# Tuning a minibinder against a lipocalin-like protein

The target is a lipocalin-like domain-containing protein from Alteromonadales, possibly just one domain of it. The binder has 86 residues and four helices.

Target sequence: MKYFILVISLISSVALCEQPSHDSFTISSFSFKEPWEHYKASIFSDGTTVLIIENDANVSRTYKIENKSDTFSELLQILDNYQFMEFADNYGMNPEGMDPQCKEEWSHSGYSILTLQYSGQQKTVRINHGCKGFKREDEFKILSNSVKNTMGLMSYVGT

Starting binder: SEQMKRELVEMAMNHLAKFFTPDQAASLREIFEAAAETGPAGPQDPRLQALHAEFMELVKDMSPKTKDKLEGAMEVLIVDLEVKLQ

Folding the sequences together gives this model.
């Protein structure tokens, strides 16, 4: 029942959700490795970037990453080049059985969530890391690394 | 907000209540309500560790097969919670 502590930790964070919606890109990921690792990073249209990392040691660390004011525009260009809006909303998120988009599904593999809020629109892509062989998987991995690099995350988190 | 607290608790119950008796589900709801009232806390916070221990008591007699299904439901719930909280 490893996930329950994460469930209640997320529910406890409800007080942090009262900020107005702004143009932003958010990536979060859970690695089920030992030690487990969870991170969430957001970049806003002015370049402000915040990274929060948690792990088994229960050390929550917050980093403010200095990015230029045009970094968000660079990120939008990367998302457009990879047609981020054309990815499915979900890969491997069917609790009742295998997602037909996946050629294989491995259990306990962790997840990633990528969310763009821009010009009054929102696109979220939810990926179970255990979903193998989905359409454009290689492009998605390259996109994920490109956004992490552009946001300045690579020295804090792995691929 | 108090509305967001209620929404998160209801989302969690909608995913998980089916695995429990009505009395157990009432206890589970109380666990989620208590978690919503702690304020932002990491996994090692003693208050969250205590709530985790209460949950482990609720599931202690579940079959391995039911525990696997419950764990799958929690995986989807975690993703839905993160999206809601973005």
């Amino acid at each position: 029942m490893k996930y329950f502590i994460l469930v209640i930790s997320l529910i406890s964070s409800v007080a942090l959700c009262e900020q107005p919606s702004h143009d932003s890109f958010t990536i979060s990921s859970f690695s089920f490795k030992e030690p487990w690792e969870h991170y969430k990073a957001s970049i806003f249209s002015d370049g402000t970037t915040v990274l929060i990392i948690e792990n088994d040691a229960n050390v929550s660390r917050t980093y403010k990453i200095e990015n230029k004011s045009d970094t968000f525009s660079e990120l939008l260009q990367i998302l457009d080049n990879y047609q981020f809006m054309e990815f499915a909303d979900n890969y491997g998120m069917n609790p009742e059985g295998m997602d037909p988009q996946c050629k294989e599904e491995w259990s306990h593999s962790g997840y990633s969530i990528l969310t763009l809020q821009y010009s009054g629109q929102q696109k979220t892509v939810r990926i179970n890391h255990g979903c193998k062989g989905f359409k454009r998987e290689d492009e998605f991995k390259i996109l994920s690394n490109s956004v992490k690099n552009t946001m300045g995350l690579m020295s804090y988190v792995g691929t | 907000s108090e509305q967001m607290k209620r929404e998160l608790v209801e989302m969690a119950m909608n995913h998980l209540a089916k695995f429990f008796t009505p009395d157990q589900a009432a206890s589970l709801r109380e666990i989620f309500e208590a978690a919503a009232e702690t304020g932002p806390a990491g996994p090692q916070d003693p208050r969250l560790q205590a709530l985790h221990a209460e949950f482990m008591e609720l599931v202690k007699d579940m079959s391995p097969k039911t525990k696997d299904k419950l764990e799958g439901a929690m995986e989807v719930l975690i993703v839905d919670l993160e999206v809601k909280l973005q």

The binder surrounds the target's greasy N-terminal helix, including F4, V7, I8 and I11. Its fourth helix also lies across the target's strands, near H38, Y111 and I113.

None of these binders has been made or tested: structures and outcomes alike are computed. Each variant is built on, and compared with, the best design so far.

## 1. A36P and K67N

Problem: Suppose A36P and K67N are introduced. What happens to predicted binding?

Solution: It weakens sharply. P36 gains a backbone hydrogen bond to the target's S12, but binder A41 loses its bonds to target S9 and S12. Proline may distort helix 2 and the following loop. N67 keeps touching target M1.

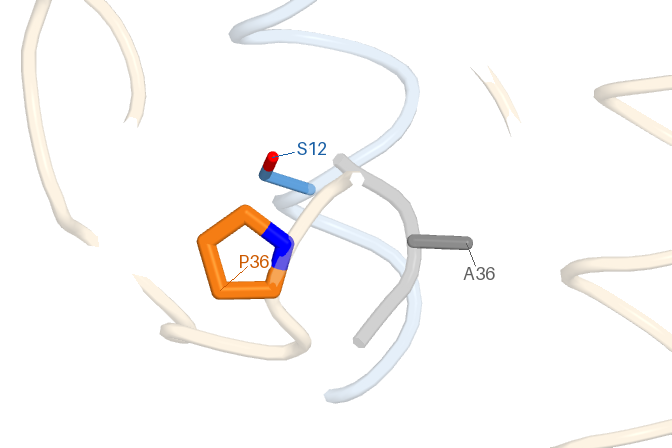
A36P beside target S12, with the old side chain gray, the new one orange and the target blue. Each close-up shows one of several predicted models, with close polar atoms joined by dashes; the discussion ignores those that don't recur across predictions.

## 2. L48F, V59G and E82Q

Problem: With L48F, V59G and E82Q, is the predicted binder stronger or weaker?

Solution: Much weaker, with no reliable placement. Possible causes include crowding target I8, loosening helix 3 with glycine, and altering E82's hydrogen bonds to target S28, H38 and Y111.

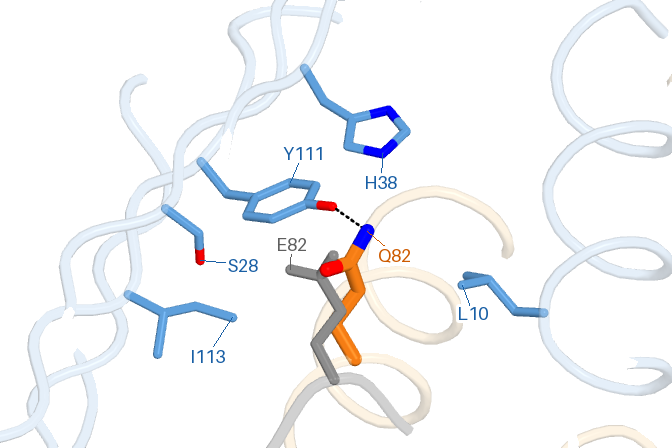
E82Q with target S28, H38 and Y111.

## 3. A35M and L51F

Problem: Are A35M and L51F expected to mature affinity?

Solution: No, predicted affinity stays about flat, so neither is kept. M35 retains target I8 and reaches S12, while F51 only grazes target F4 and I8, like the leucine before it. Extra bulk seems tolerated here but unrewarded.

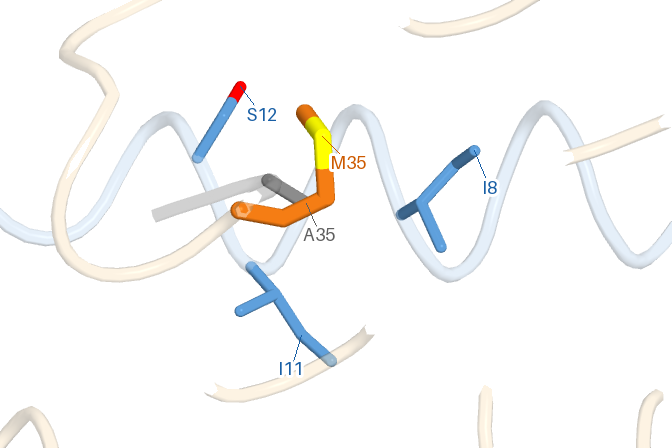
A35M with target I8, I11 and S12.

## 4. L8N, K67R and L85F

Problem: Consider L8N, K67R and L85F. Do they raise, lower or preserve modelled binding?

Solution: They lower it. F85 adds target S13 and V14, and R67 keeps target M1. But polar N8 gives up leucine's packing against target I11 and V14, a hydrophobic loss that may outweigh the gain.

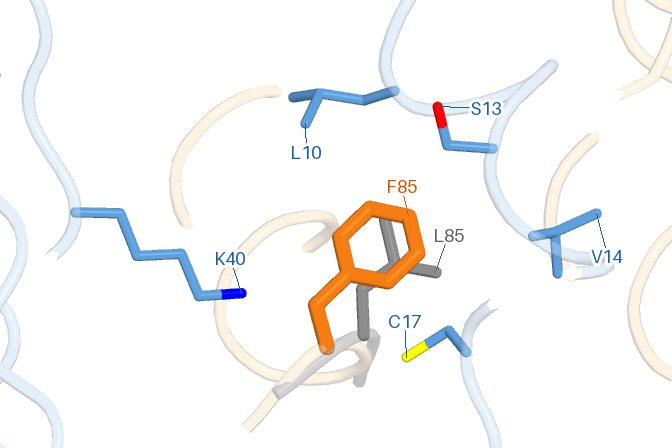
L85F with target L10, S13, V14 and C17.

## 5. G42N, P43W and M56Y

Problem: Suppose the binder takes G42N, P43W and M56Y. How does predicted binding respond?

Solution: It improves, and all three carry forward. W43 keeps proline's contacts with target I5 and W36, spreads onto E54, N55 and D56, and hydrogen-bonds to N55's backbone. N42 reaches target V59, while Y56 lets go of target M1. The broader loop contact is a plausible cause, though no mutation is isolated.

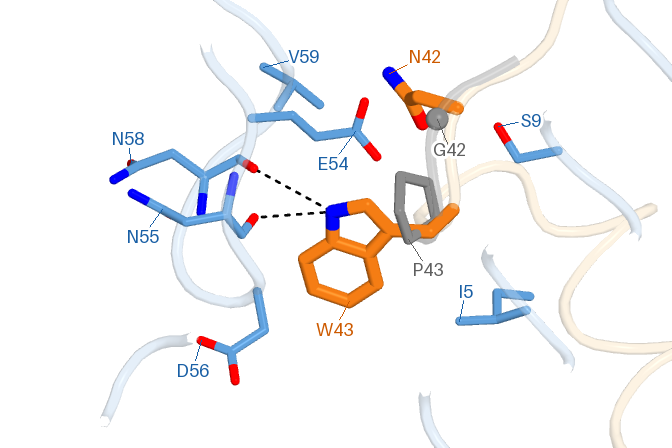
P43W and G42N with target I5, N55, D56 and V59.

## 6. Q49K and H52D

Problem: Would you expect Q49K and H52D to give a stronger or weaker binder?

Solution: Stronger, by prediction, and both are kept. K49 still only brushes target I5. D52 stays against target F4 and I5 but loses histidine's bond to M1's backbone. Binder Q44 regains a bond to the backbone of target D56, yet the contacts offer no clear explanation.

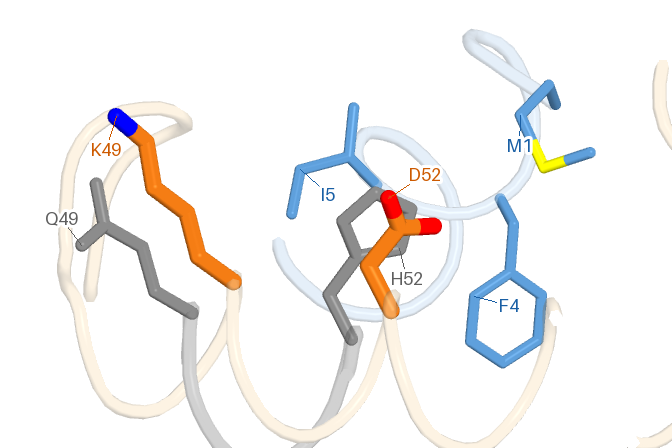
H52D and Q49K with target M1, F4 and I5.

## 7. P40A, L48Q and D52Q

Problem: Do P40A, L48Q and D52Q mature predicted affinity?

Solution: No, they erode it badly. A40 loses target A15 and L16, and Q52 slips away from target F4 and I5. Q48 hydrogen-bonds to target S9 but puts a polar group against I8. Binder L28 and I31 also lose target F4, suggesting a looser hydrophobic grip.

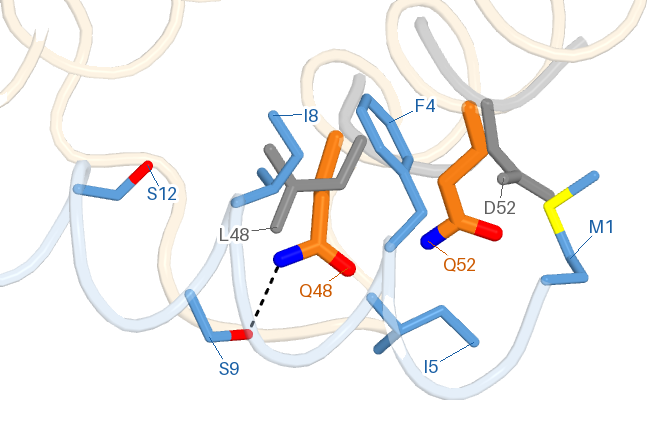
L48Q and D52Q with target F4, I5, I8 and S9.

## 8. W43I and M74Q

Problem: Consider W43I and M74Q. Does computed binding rise, fall or hold?

Solution: It falls steeply. I43 trades target W36, N55 and D56 for neighboring residues. Q74 swaps packing against target F4 for a bond to its backbone. Both changes shed nonpolar surface, which the new contacts apparently cannot replace.

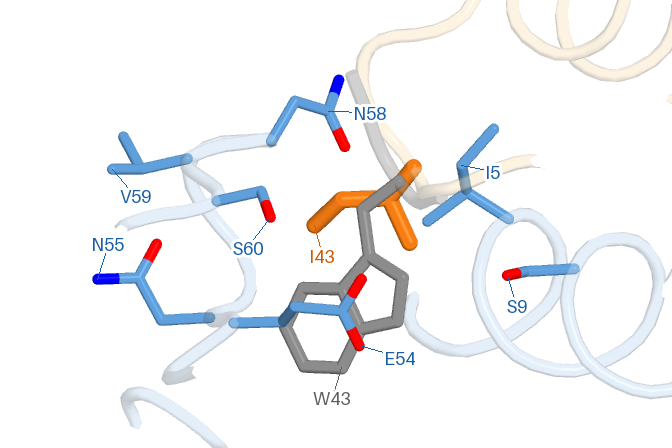
W43I with target I5, E54, N58 and V59.

## 9. F55G, D80E and E82F

Problem: Suppose F55G, D80E and E82F go in. What becomes of predicted binding?

Solution: It drops heavily. G55 removes a ring from against target F4, and E80 finds no lasting partner. F82 reaches target L10 and F30 but cannot make glutamate's hydrogen bonds to S28, H38 and Y111. Losing either the ring or those bonds could be costly.

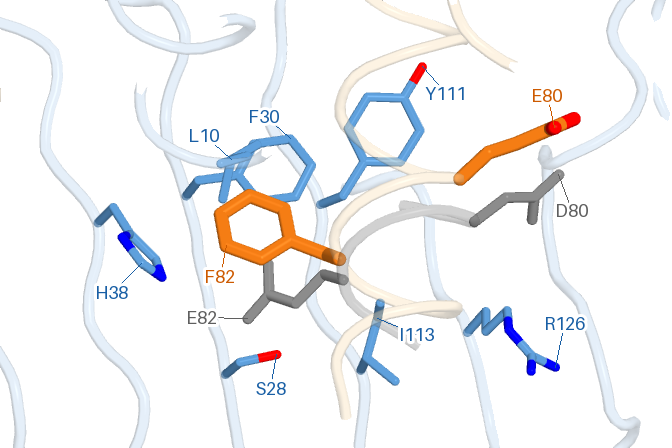
E82F and D80E with target S28, H38, Y111 and R126.

## 10. A35P and I78K

Problem: Do A35P and I78K make the modelled binder stronger or weaker?

Solution: Far weaker, and its position becomes uncertain. Proline may disrupt helix 2 where alanine meets target I8. Lysine brings a charge to where isoleucine lies among target Y3, L6, V7, L10 and Y111. This variant cannot separate the two.

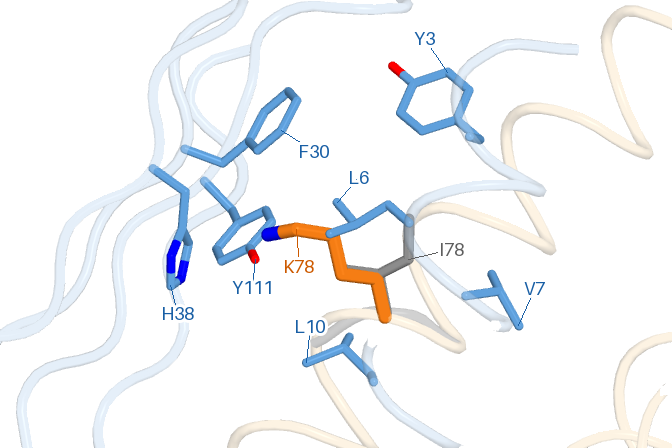
I78K overlaid near target Y3, L6, V7 and Y111.

## 11. F55Y and I78K

Problem: Would F55Y and I78K count as affinity-maturing in the model?

Solution: Yes, predicted affinity rises, and both carry forward. Y55 keeps a ring on target F4. K78 lies along target Y3, L6 and V7 and hydrogen-bonds to Y111, which suits a greasy stem with a polar tip. Since lysine can fit, A35P is the likelier culprit in variant 10.

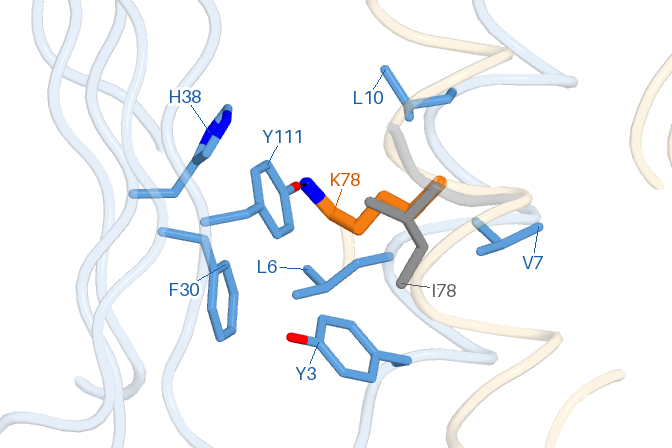
I78K with target Y3, L6, V7 and Y111.

## 12. A41E, A73N and Q86K

Problem: Consider A41E, A73N and Q86K. Is predicted binding raised, lowered or preserved?

Solution: It is greatly lowered, leaving no trustworthy pose. E41 puts a charge where the backbone bonds to target S12, and asparagine at 73 favors helices less than alanine. K86 may disturb glutamine's hydrogen bond to target T115. The cause remains unresolved.

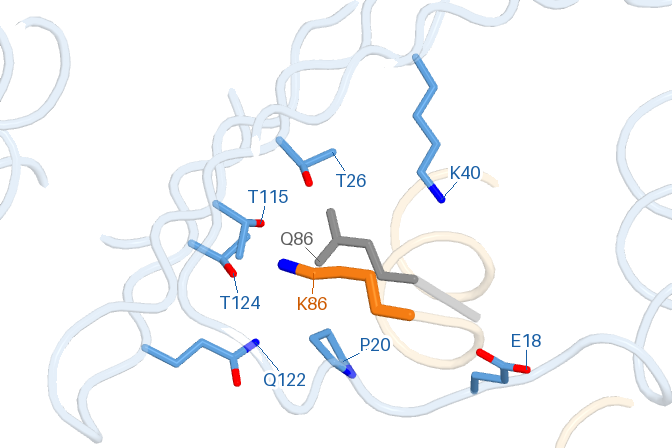
Q86K overlaid near target T26, K40 and T115.

## 13. Y55F, M74H and E75L

Problem: Suppose Y55F, M74H and E75L are made. Where does predicted binding go?

Solution: Far down, and the model cannot settle on a complex. F55 restores a ring that earlier designs accommodate, so suspicion falls on the others. H74 is more polar than the methionine covering target Y3, F4 and V7, and leucine cannot reproduce E75's bonds to target Y3 and N128.

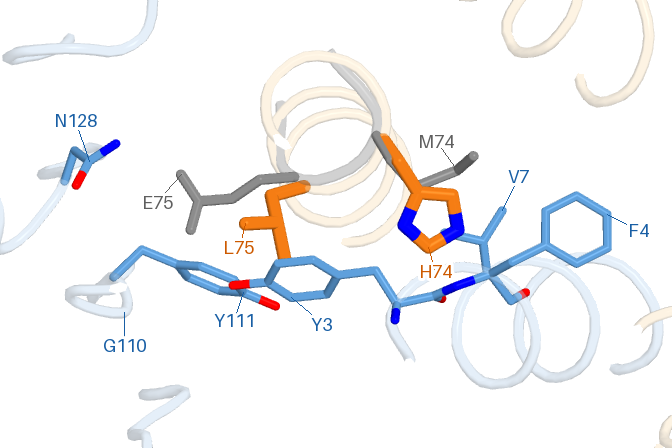
E75L and M74H overlaid near target Y3, F4 and N128.

## 14. D52Y, V76K and V79I

Problem: After D52Y, V76K and V79I, is the computed binder stronger or weaker?

Solution: Much weaker. I79 keeps all of valine's partners, but Y52 loses target I5, and K76 exchanges target P95 for a bond to N94's backbone. Binder K18 also loses its salt bridge to target E96, perhaps repelled by the new lysine.

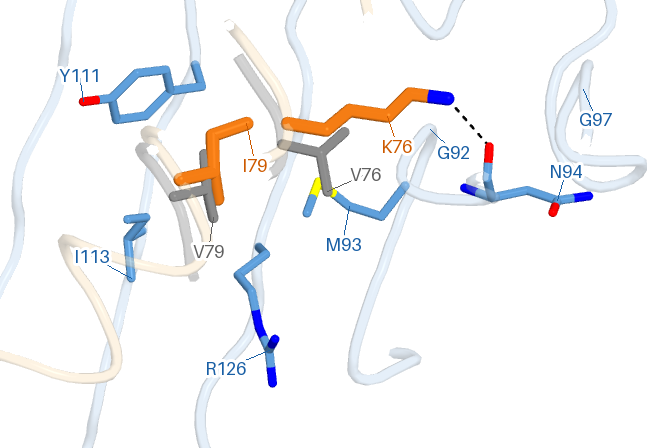
V79I and V76K with target M93, N94, I113 and R126.

## 15. L48I and V83A

Problem: Are L48I and V83A predicted to mature affinity?

Solution: No, they erode it severely, and no dependable pose emerges. Isoleucine branches closer to the backbone than leucine and may fit poorly against target I8 and S9. Alanine offers less surface to target I113 and R126. Either modest change could be responsible.

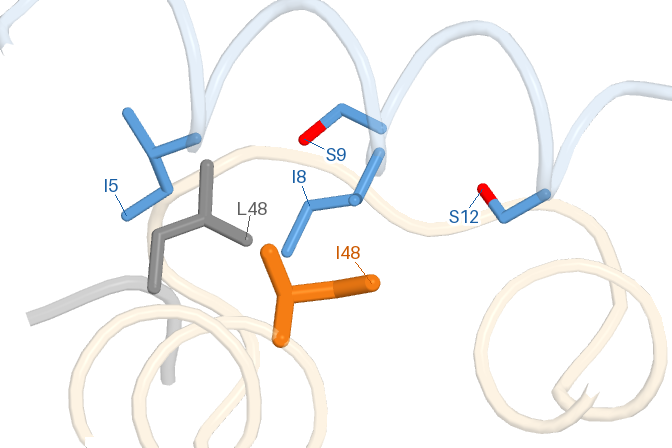
L48I with target I5, I8 and S9.

## 16. A41L, K78M and L81A

Problem: Consider A41L, K78M and L81A. Do they raise, lower or preserve expected binding?

Solution: They lower it. L41 keeps its backbone bond to target S12 and adds one to S9. However, M78 loses the hydrogen bond to target Y111, and A81 gives up target V7 and I11 for L10. These helix 4 losses probably dominate.

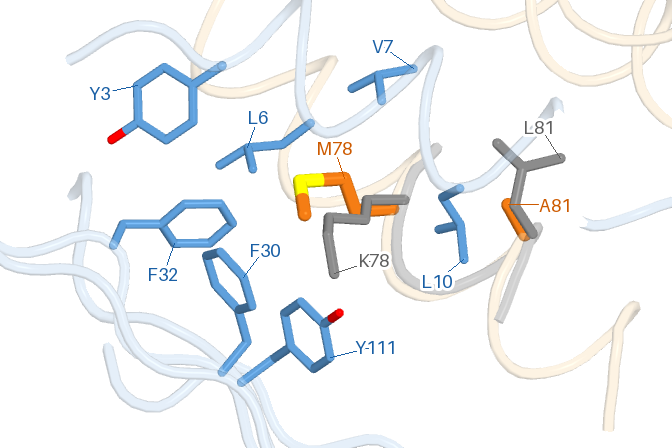
K78M and L81A with target V7, L10, F30 and Y111.

## The resulting design

Variant 11 is the best overall, with a confidently modelled interface and much better predicted binding than the start. It carries G42N, P43W, Q49K, H52D, F55Y, M56Y and I78K.

Final binder: SEQMKRELVEMAMNHLAKFFTPDQAASLREIFEAAAETGPANWQDPRLKALDAEYYELVKDMSPKTKDKLEGAMEVLKVDLEVKLQ

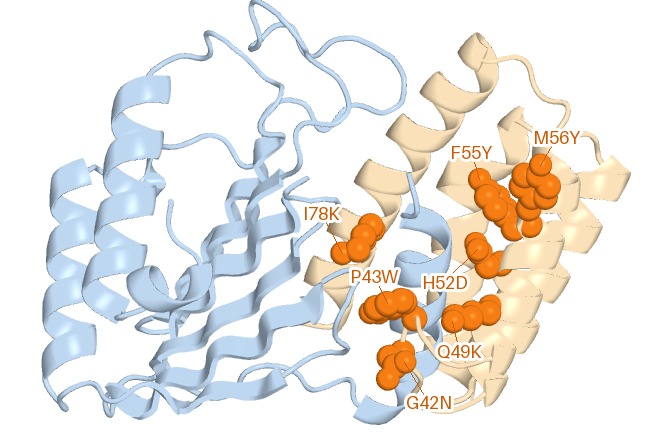
The final complex, target pale blue and binder pale orange, with changed side chains as orange spheres.

## What this target wants

Every variant changes several residues, so single-position preferences are inferences. The predictions favor a hydrophobic sleeve around the target's N-terminal helix: binder L8, F32, L48, M74 and L81, plus an aromatic ring at 55. They also favor a broad ring at binder position 43, with N42 and D52 nearby.

Toward the target's strands, the predictions favor polar tips: binder E75 for target Y3 and N128, K78 for Y111, and E82 for S28, H38 and Y111. Binder V76, V79 and V83 supply compact packing alongside.

They argue against proline at binder positions 35 and 36, replacing L48, shrinking the sleeve or making it polar, and exchanging helix 4's hydrogen bonds for nonpolar bulk.